Side-chain changes in a nanobody designed against a CRM domain-containing protein

The starting design was a 126-residue nanobody modelled against a CRM domain-containing protein from Gammaproteobacteria. It sat across a helix near the target's N terminus, the loop following that helix, and a loop near the C terminus. All structures and outcomes described here were computed from predicted interfaces, and none was measured.

Target sequence: MPLTNQQIRHLRSLAHHLKPIVMIGEKGVTENLSTELNRALEDHELIKVSIAGADKEERGTITKALCQTSGAQLVQRIGRISVLYRPSQKPQIVIPTRN

Starting design: EVQLVESGGGVVQPGGSLRLSCAASGFTYDIYYDHWVRQAPGKGPEWVSSIFSENGDTLYADSVKGRFTISRDNSKNTLYLQMNSLRPEDTALYYCARTPLEFDSEIGTYRIRLYSSQGTLVTVSS

Numbering runs sequentially along each chain, without an antibody scheme. Binder Tyr33, Phe52 and Leu59 lay along the target helix from Gln6 to Leu14, where binder Asp57 formed a salt bridge with Arg9. Binder Ile31, Glu54 and Leu101 gathered around target His17, and binder Arg111 reached target Asp43 and His44. Binder His35, Trp47, Ile112 and Leu114 met the target loop from Gln92 to Pro96. Each round modified the best design so far, called the working design.

Round 1 made the change Tyr110→Lys, at a binder tyrosine that only grazed target Leu18. Compared with the starting design, it produced far looser predicted binding. The variant could not be placed confidently on the target. So slight a contact does not explain the loss, although a positive charge near target Lys19 may have been unfavorable.

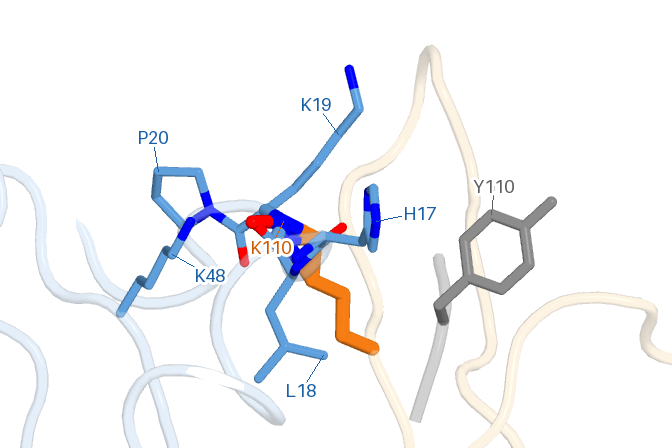
Tyr110→Lys is shown with the old side chain in gray, the new one in orange, and target His17, Leu18, Lys19, Pro20 and Lys48 in blue. Only one of the repeated predictions is pictured each time, with dashes for its possible hydrogen bonds; some don't hold up in repeat predictions, and the text doesn't count them.

Round 2 tested Thr109→Asn, where the threonine lightly brushed target Lys19 and Ile21. The computed verdict was improved binding, and the change was kept. Asn109 rested against Lys19 and hydrogen-bonded to its backbone, probably because the amide reaches farther than a threonine hydroxyl. Binder Tyr110 also settled against target His17, while the Asp57 salt bridge and contacts with target Gln6 and Leu18 were lost.

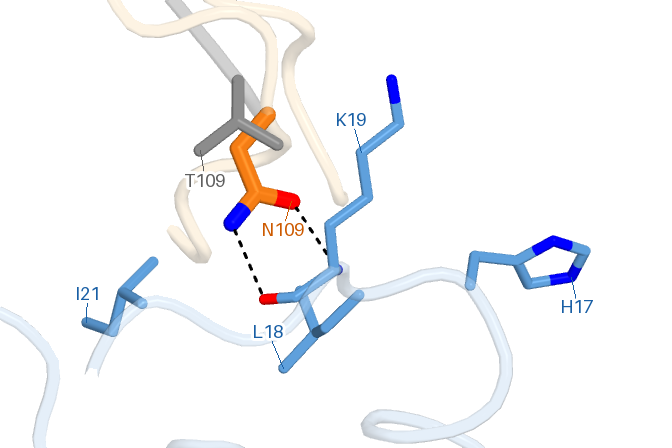
Thr109→Asn is shown with target His17, Leu18, Lys19 and Ile21.

Round 3 introduced Glu54→Asn, replacing a hydrogen-bond partner of target His17. Its effect was to reduce predicted binding sharply. No reliable pose emerged. Asparagine is shorter and uncharged, so the loss of reach or of negative charge beside this basic part of the target may have mattered.

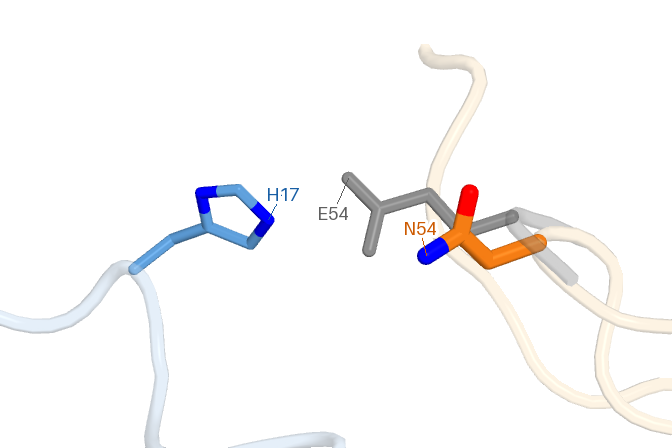
Glu54→Asn is shown beside target His17.

In round 4, the Phe52→Tyr variant was built from the working design, altering a ring that lay against target Ser13. It was predicted to be much the weaker binder. The tyrosine still met Ser13, but binder Tyr110 lost its contact with target His17. The added hydroxyl may have been hard to accommodate, though the contacts do little to explain so large an effect.

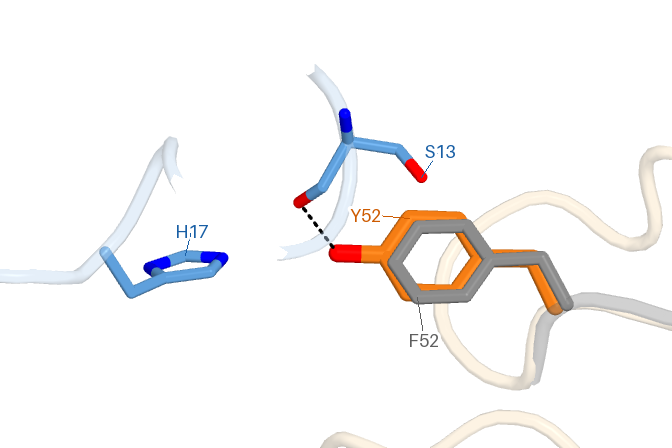
Phe52→Tyr is shown with target Ser13 and His17.

Round 5 returned to Tyr110→Lys, with the tyrosine now resting on target His17. Relative to the working design, it produced far looser modelled binding, again without a dependable pose. The two results together suggested that this site suits an aromatic ring better than a flexible cation.

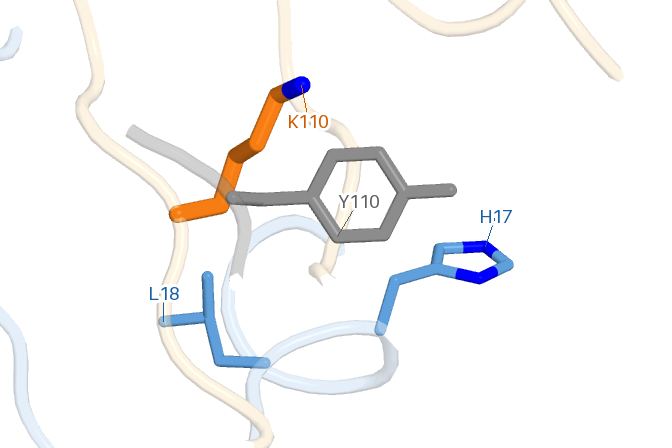
Tyr110→Lys is laid onto the earlier design's pose, beside target His17 and Leu18.

Round 6 combined Leu59→Trp and Thr99→Trp. The leucine contacted target Gln6 and His10, while the threonine skimmed target Leu14, Gln92 and Val94. The predicted verdict was greatly reduced binding, and the variant's placement was uncertain. Either bulky indole could have crowded the interface, but their effects were not separated.

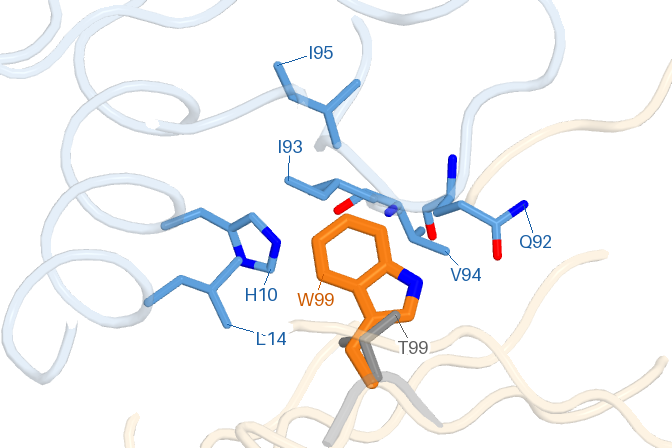
Thr99→Trp is laid onto the earlier design's pose, among target His10, Leu14 and Gln92 to Ile95.

Round 7 tested Tyr33→Arg. The tyrosine lay across target His10, Ser13 and Leu14 and hydrogen-bonded to Ser13. What the change did was cut predicted binding severely. No trustworthy complex was obtained. Arginine probably replaced the ring's broad contact poorly, and it would bring positive charge close to target Arg9.

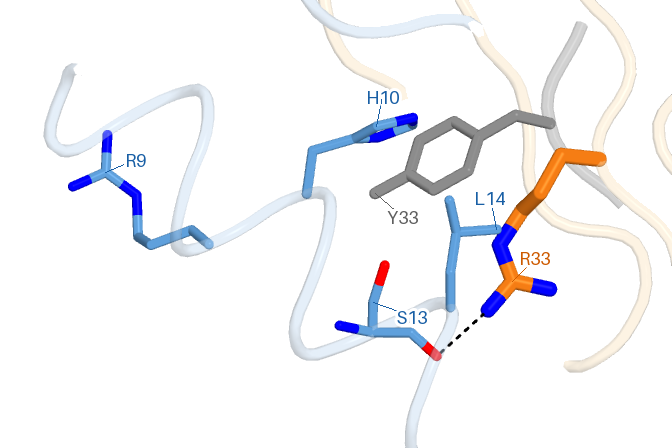
Tyr33→Arg is shown with target Arg9, His10, Ser13 and Leu14.

The variant in round 8 carried Ile112→Pro, at a side chain tucked against target Leu14 and Ile93. It was computed to be by far the weaker binder. Proline kept the Ile93 contact but no longer reached Leu14. Binder Arg111 lost a salt bridge to target Asp43, and binder Tyr110 left target His17, although binder Asn109 gained contact with target Ile21. Proline's constrained backbone may have reshaped the whole binder loop.

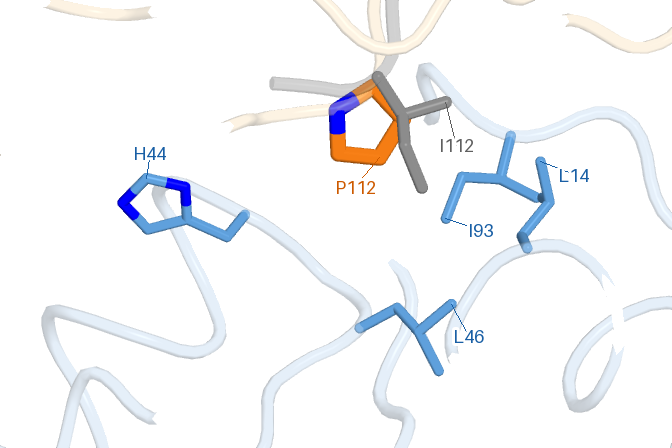
Ile112→Pro is shown with target Leu14, His44, Leu46 and Ile93.

Round 9 paired Phe52→Tyr with Leu101→Pro, at residues touching target Ser13 and His17, respectively. Against the working design, the pair produced far looser predicted binding. The binder found no well-defined position. Because Tyr52 had been strongly unfavorable alone, the proline's share could not be judged.

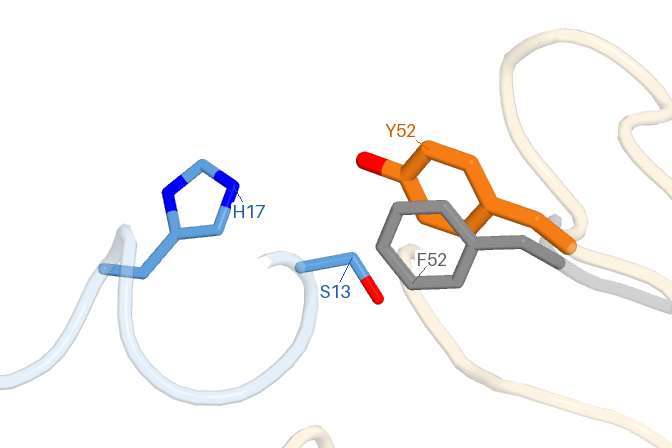
Phe52→Tyr is laid onto the earlier design's pose, near target Ser13 and His17.

Round 10 made the change Leu59→His, where the leucine met target Gln6 and His10. The computed verdict was essentially unchanged binding, and leucine was retained. Histidine kept Gln6 and exchanged His10 for target Pro96, while binder Asp62 lost contact with target Asn99. The gains and losses may have roughly cancelled.

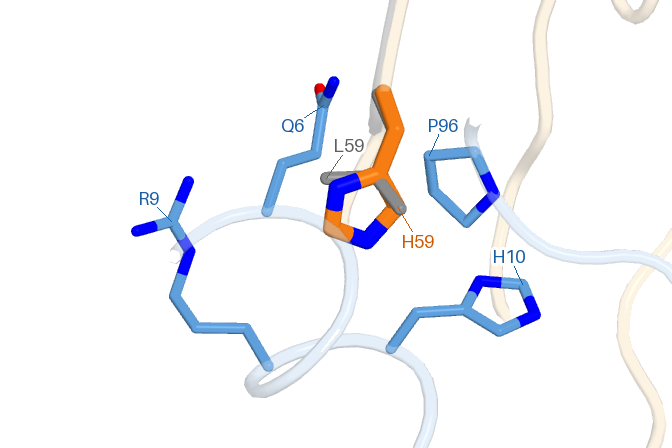
Leu59→His is shown with target Gln6, Arg9, His10 and Pro96.

Round 11 combined His35→Met and Gly108→Trp. The histidine touched target Val94, and the glycine backbone hydrogen-bonded to target Lys19. The net effect was to leave predicted binding about as it was, so neither change was kept. Met35 still met Val94, and Trp108 leaned on Lys19 in place of the hydrogen bond. New contacts elsewhere, including a backbone hydrogen bond from binder Trp47 to target Thr97, brought no evident advantage.

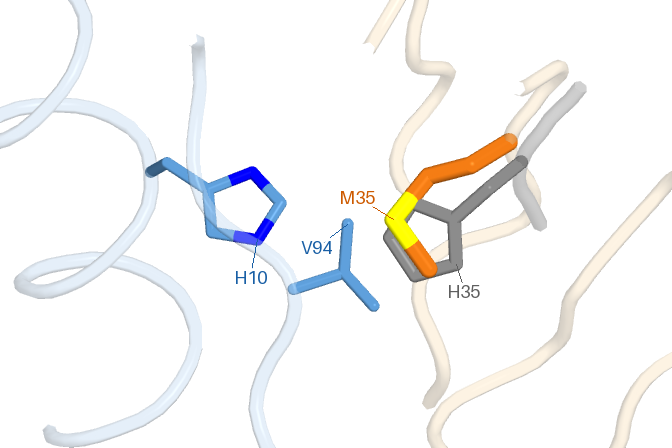
His35→Met is shown with target His10 and Val94.

The round 12 variant was built with Phe52→Leu and Thr99→Asn. The phenylalanine lay on target Ser13, and the threonine made only marginal contact with target Leu14, Gln92 and Val94. It was predicted to be the stronger binder, and both changes entered the working design. Leu52 scarcely reached Ser13, whereas binder Asn99 hydrogen-bonded to the backbone of Gln92 and Val94. An amide can both donate and accept hydrogen bonds, which plausibly suits an exposed loop backbone, but this round did not isolate either change.

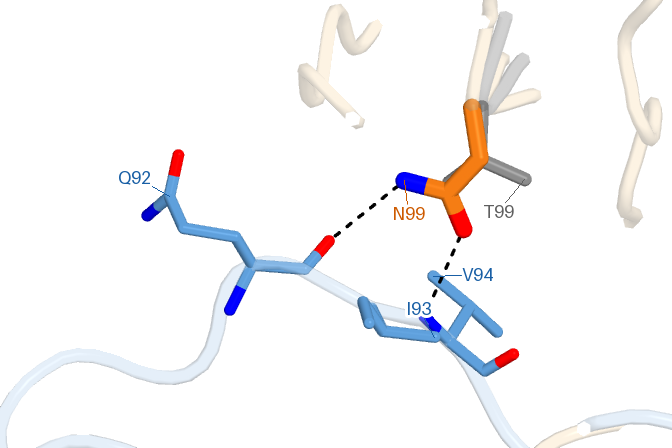
Thr99→Asn is shown with target Gln92, Ile93 and Val94.

Round 13 tested Ile31→Arg, at a residue resting against target His17. Compared with the working design, it produced looser predicted binding. Arginine kept that contact and added a hydrogen bond to His17, and binder Leu101 regained target Leu18, so the contacts did not explain the decline. Partly burying a positive charge may have cost more than the bond returned.

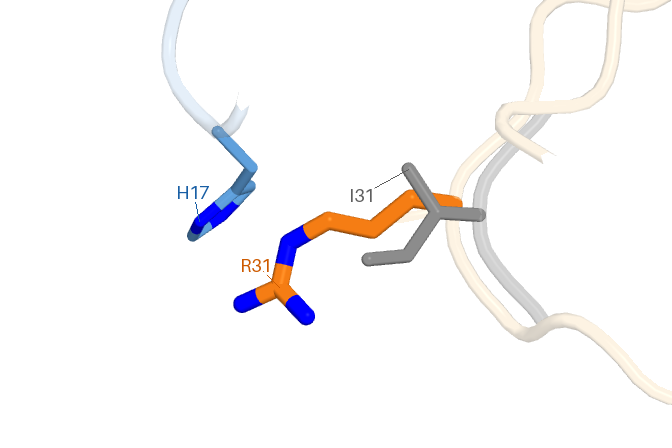
Ile31→Arg is shown beside target His17.

Round 14 paired Ile31→Lys with Arg111→Thr, whose original side chains contacted target His17 and His44, respectively. The modelled verdict was reduced binding. Lys31 stayed against His17, but the short Thr111 hardly reached His44. Positive charge at position 31, the diminished His44 contact, or both could have been responsible.

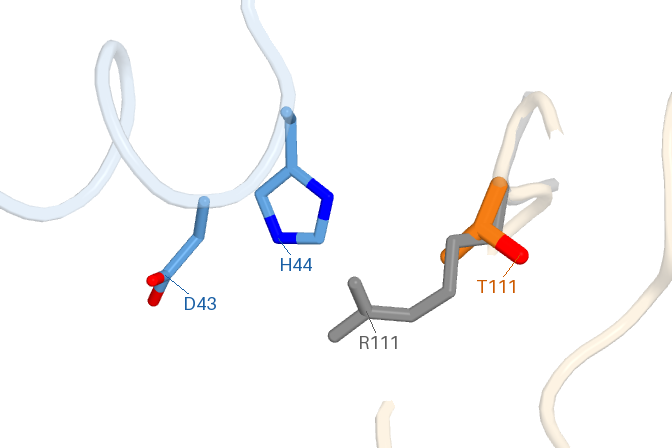
Arg111→Thr is shown with target Asp43 and His44.

Round 15 introduced Asn99→Ser and Leu114→Met into the binder. The asparagine bonded to the backbone of target Gln92 and Val94, and the leucine lay against Gln92. Their joint effect was to lower predicted binding steeply, leaving no reliable pose. Serine may have been too short to bridge the two backbone sites, though a cost from methionine could not be excluded.

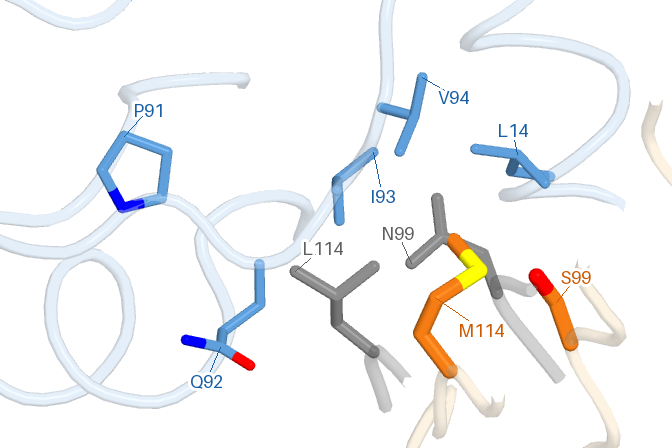
Leu114→Met and Asn99→Ser are shown with target Leu14 and Pro91 to Val94.

In round 16, the Ile31→Tyr variant was built, replacing the isoleucine that touched target His17. It was computed to be the stronger binder and became the working design. Tyr31 lay against both His17 and target Ser13 and hydrogen-bonded to the Ser13 backbone, while binder Glu54 lost its bond to His17. The tyrosine probably helped by supplying a broad surface and a hydrogen bond without the charge of arginine or lysine.

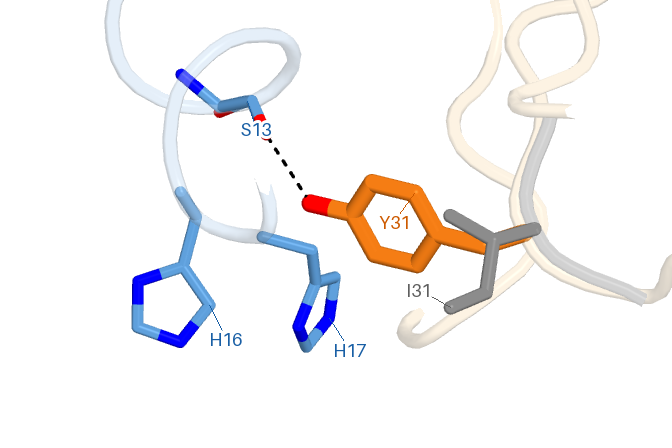
Ile31→Tyr is shown with target Ser13, His16 and His17.

Round 17 tested Asn99→Thr, restoring the starting residue where the binder's asparagine held the backbone of target Gln92 and Val94. Relative to the working design, it produced far looser predicted binding. The complex could not be modelled with confidence. This single change showed that the asparagine mattered alongside Leu52 and Tyr31, probably through its hydrogen bonds, even though earlier designs had accommodated threonine.

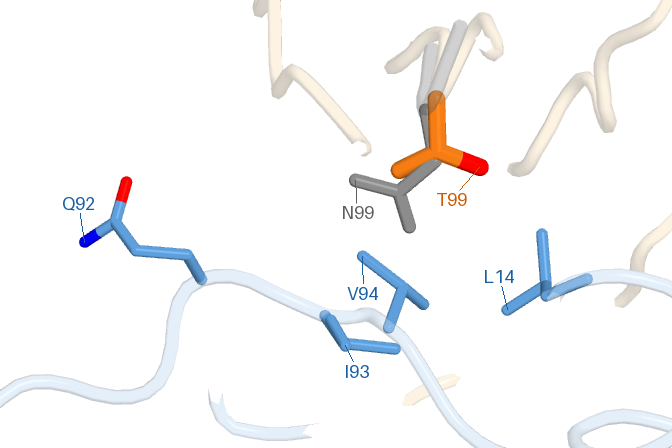
Asn99→Thr is shown with target Leu14, Gln92, Ile93 and Val94.

The best design overall came from round 16 and carried Ile31→Tyr, Phe52→Leu, Thr99→Asn and Thr109→Asn. Its predicted binding was far better than that of the starting design, and its interface was modelled with confidence.

Final design: EVQLVESGGGVVQPGGSLRLSCAASGFTYDYYYDHWVRQAPGKGPEWVSSILSENGDTLYADSVKGRFTISRDNSKNTLYLQMNSLRPEDTALYYCARNPLEFDSEIGNYRIRLYSSQGTLVTVSS

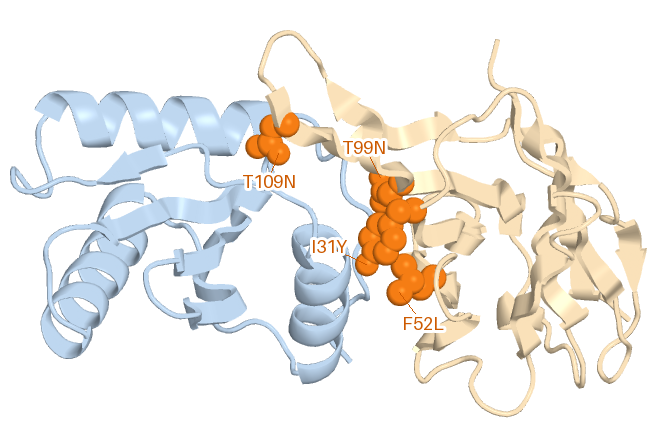
The final complex is shown with the target in pale blue, the binder in pale orange, and side chains that differ from the start as orange spheres.

Against this target, the predictions favored neutral polar side chains able to reach exposed backbone: binder Asn99 to target Gln92 and Val94, binder Asn109 to target Lys19, and binder Tyr31 to target Ser13. They also favored aromatic and hydrophobic cover, with binder Tyr33 across the target helix, Tyr110 near the following loop, and Ile112 against target Leu14, Leu46 and Ile93. Glutamate was preferred to asparagine at binder position 54. Binder Arg111 paired with target Asp43, although it was never changed alone. Histidine at binder position 59 was tolerated, as was Met35 together with Trp108. The predictions argued against new positive charge at binder positions 31, 33 and 110, tyrosine at 52, proline at 112, and replacing the asparagine at 99.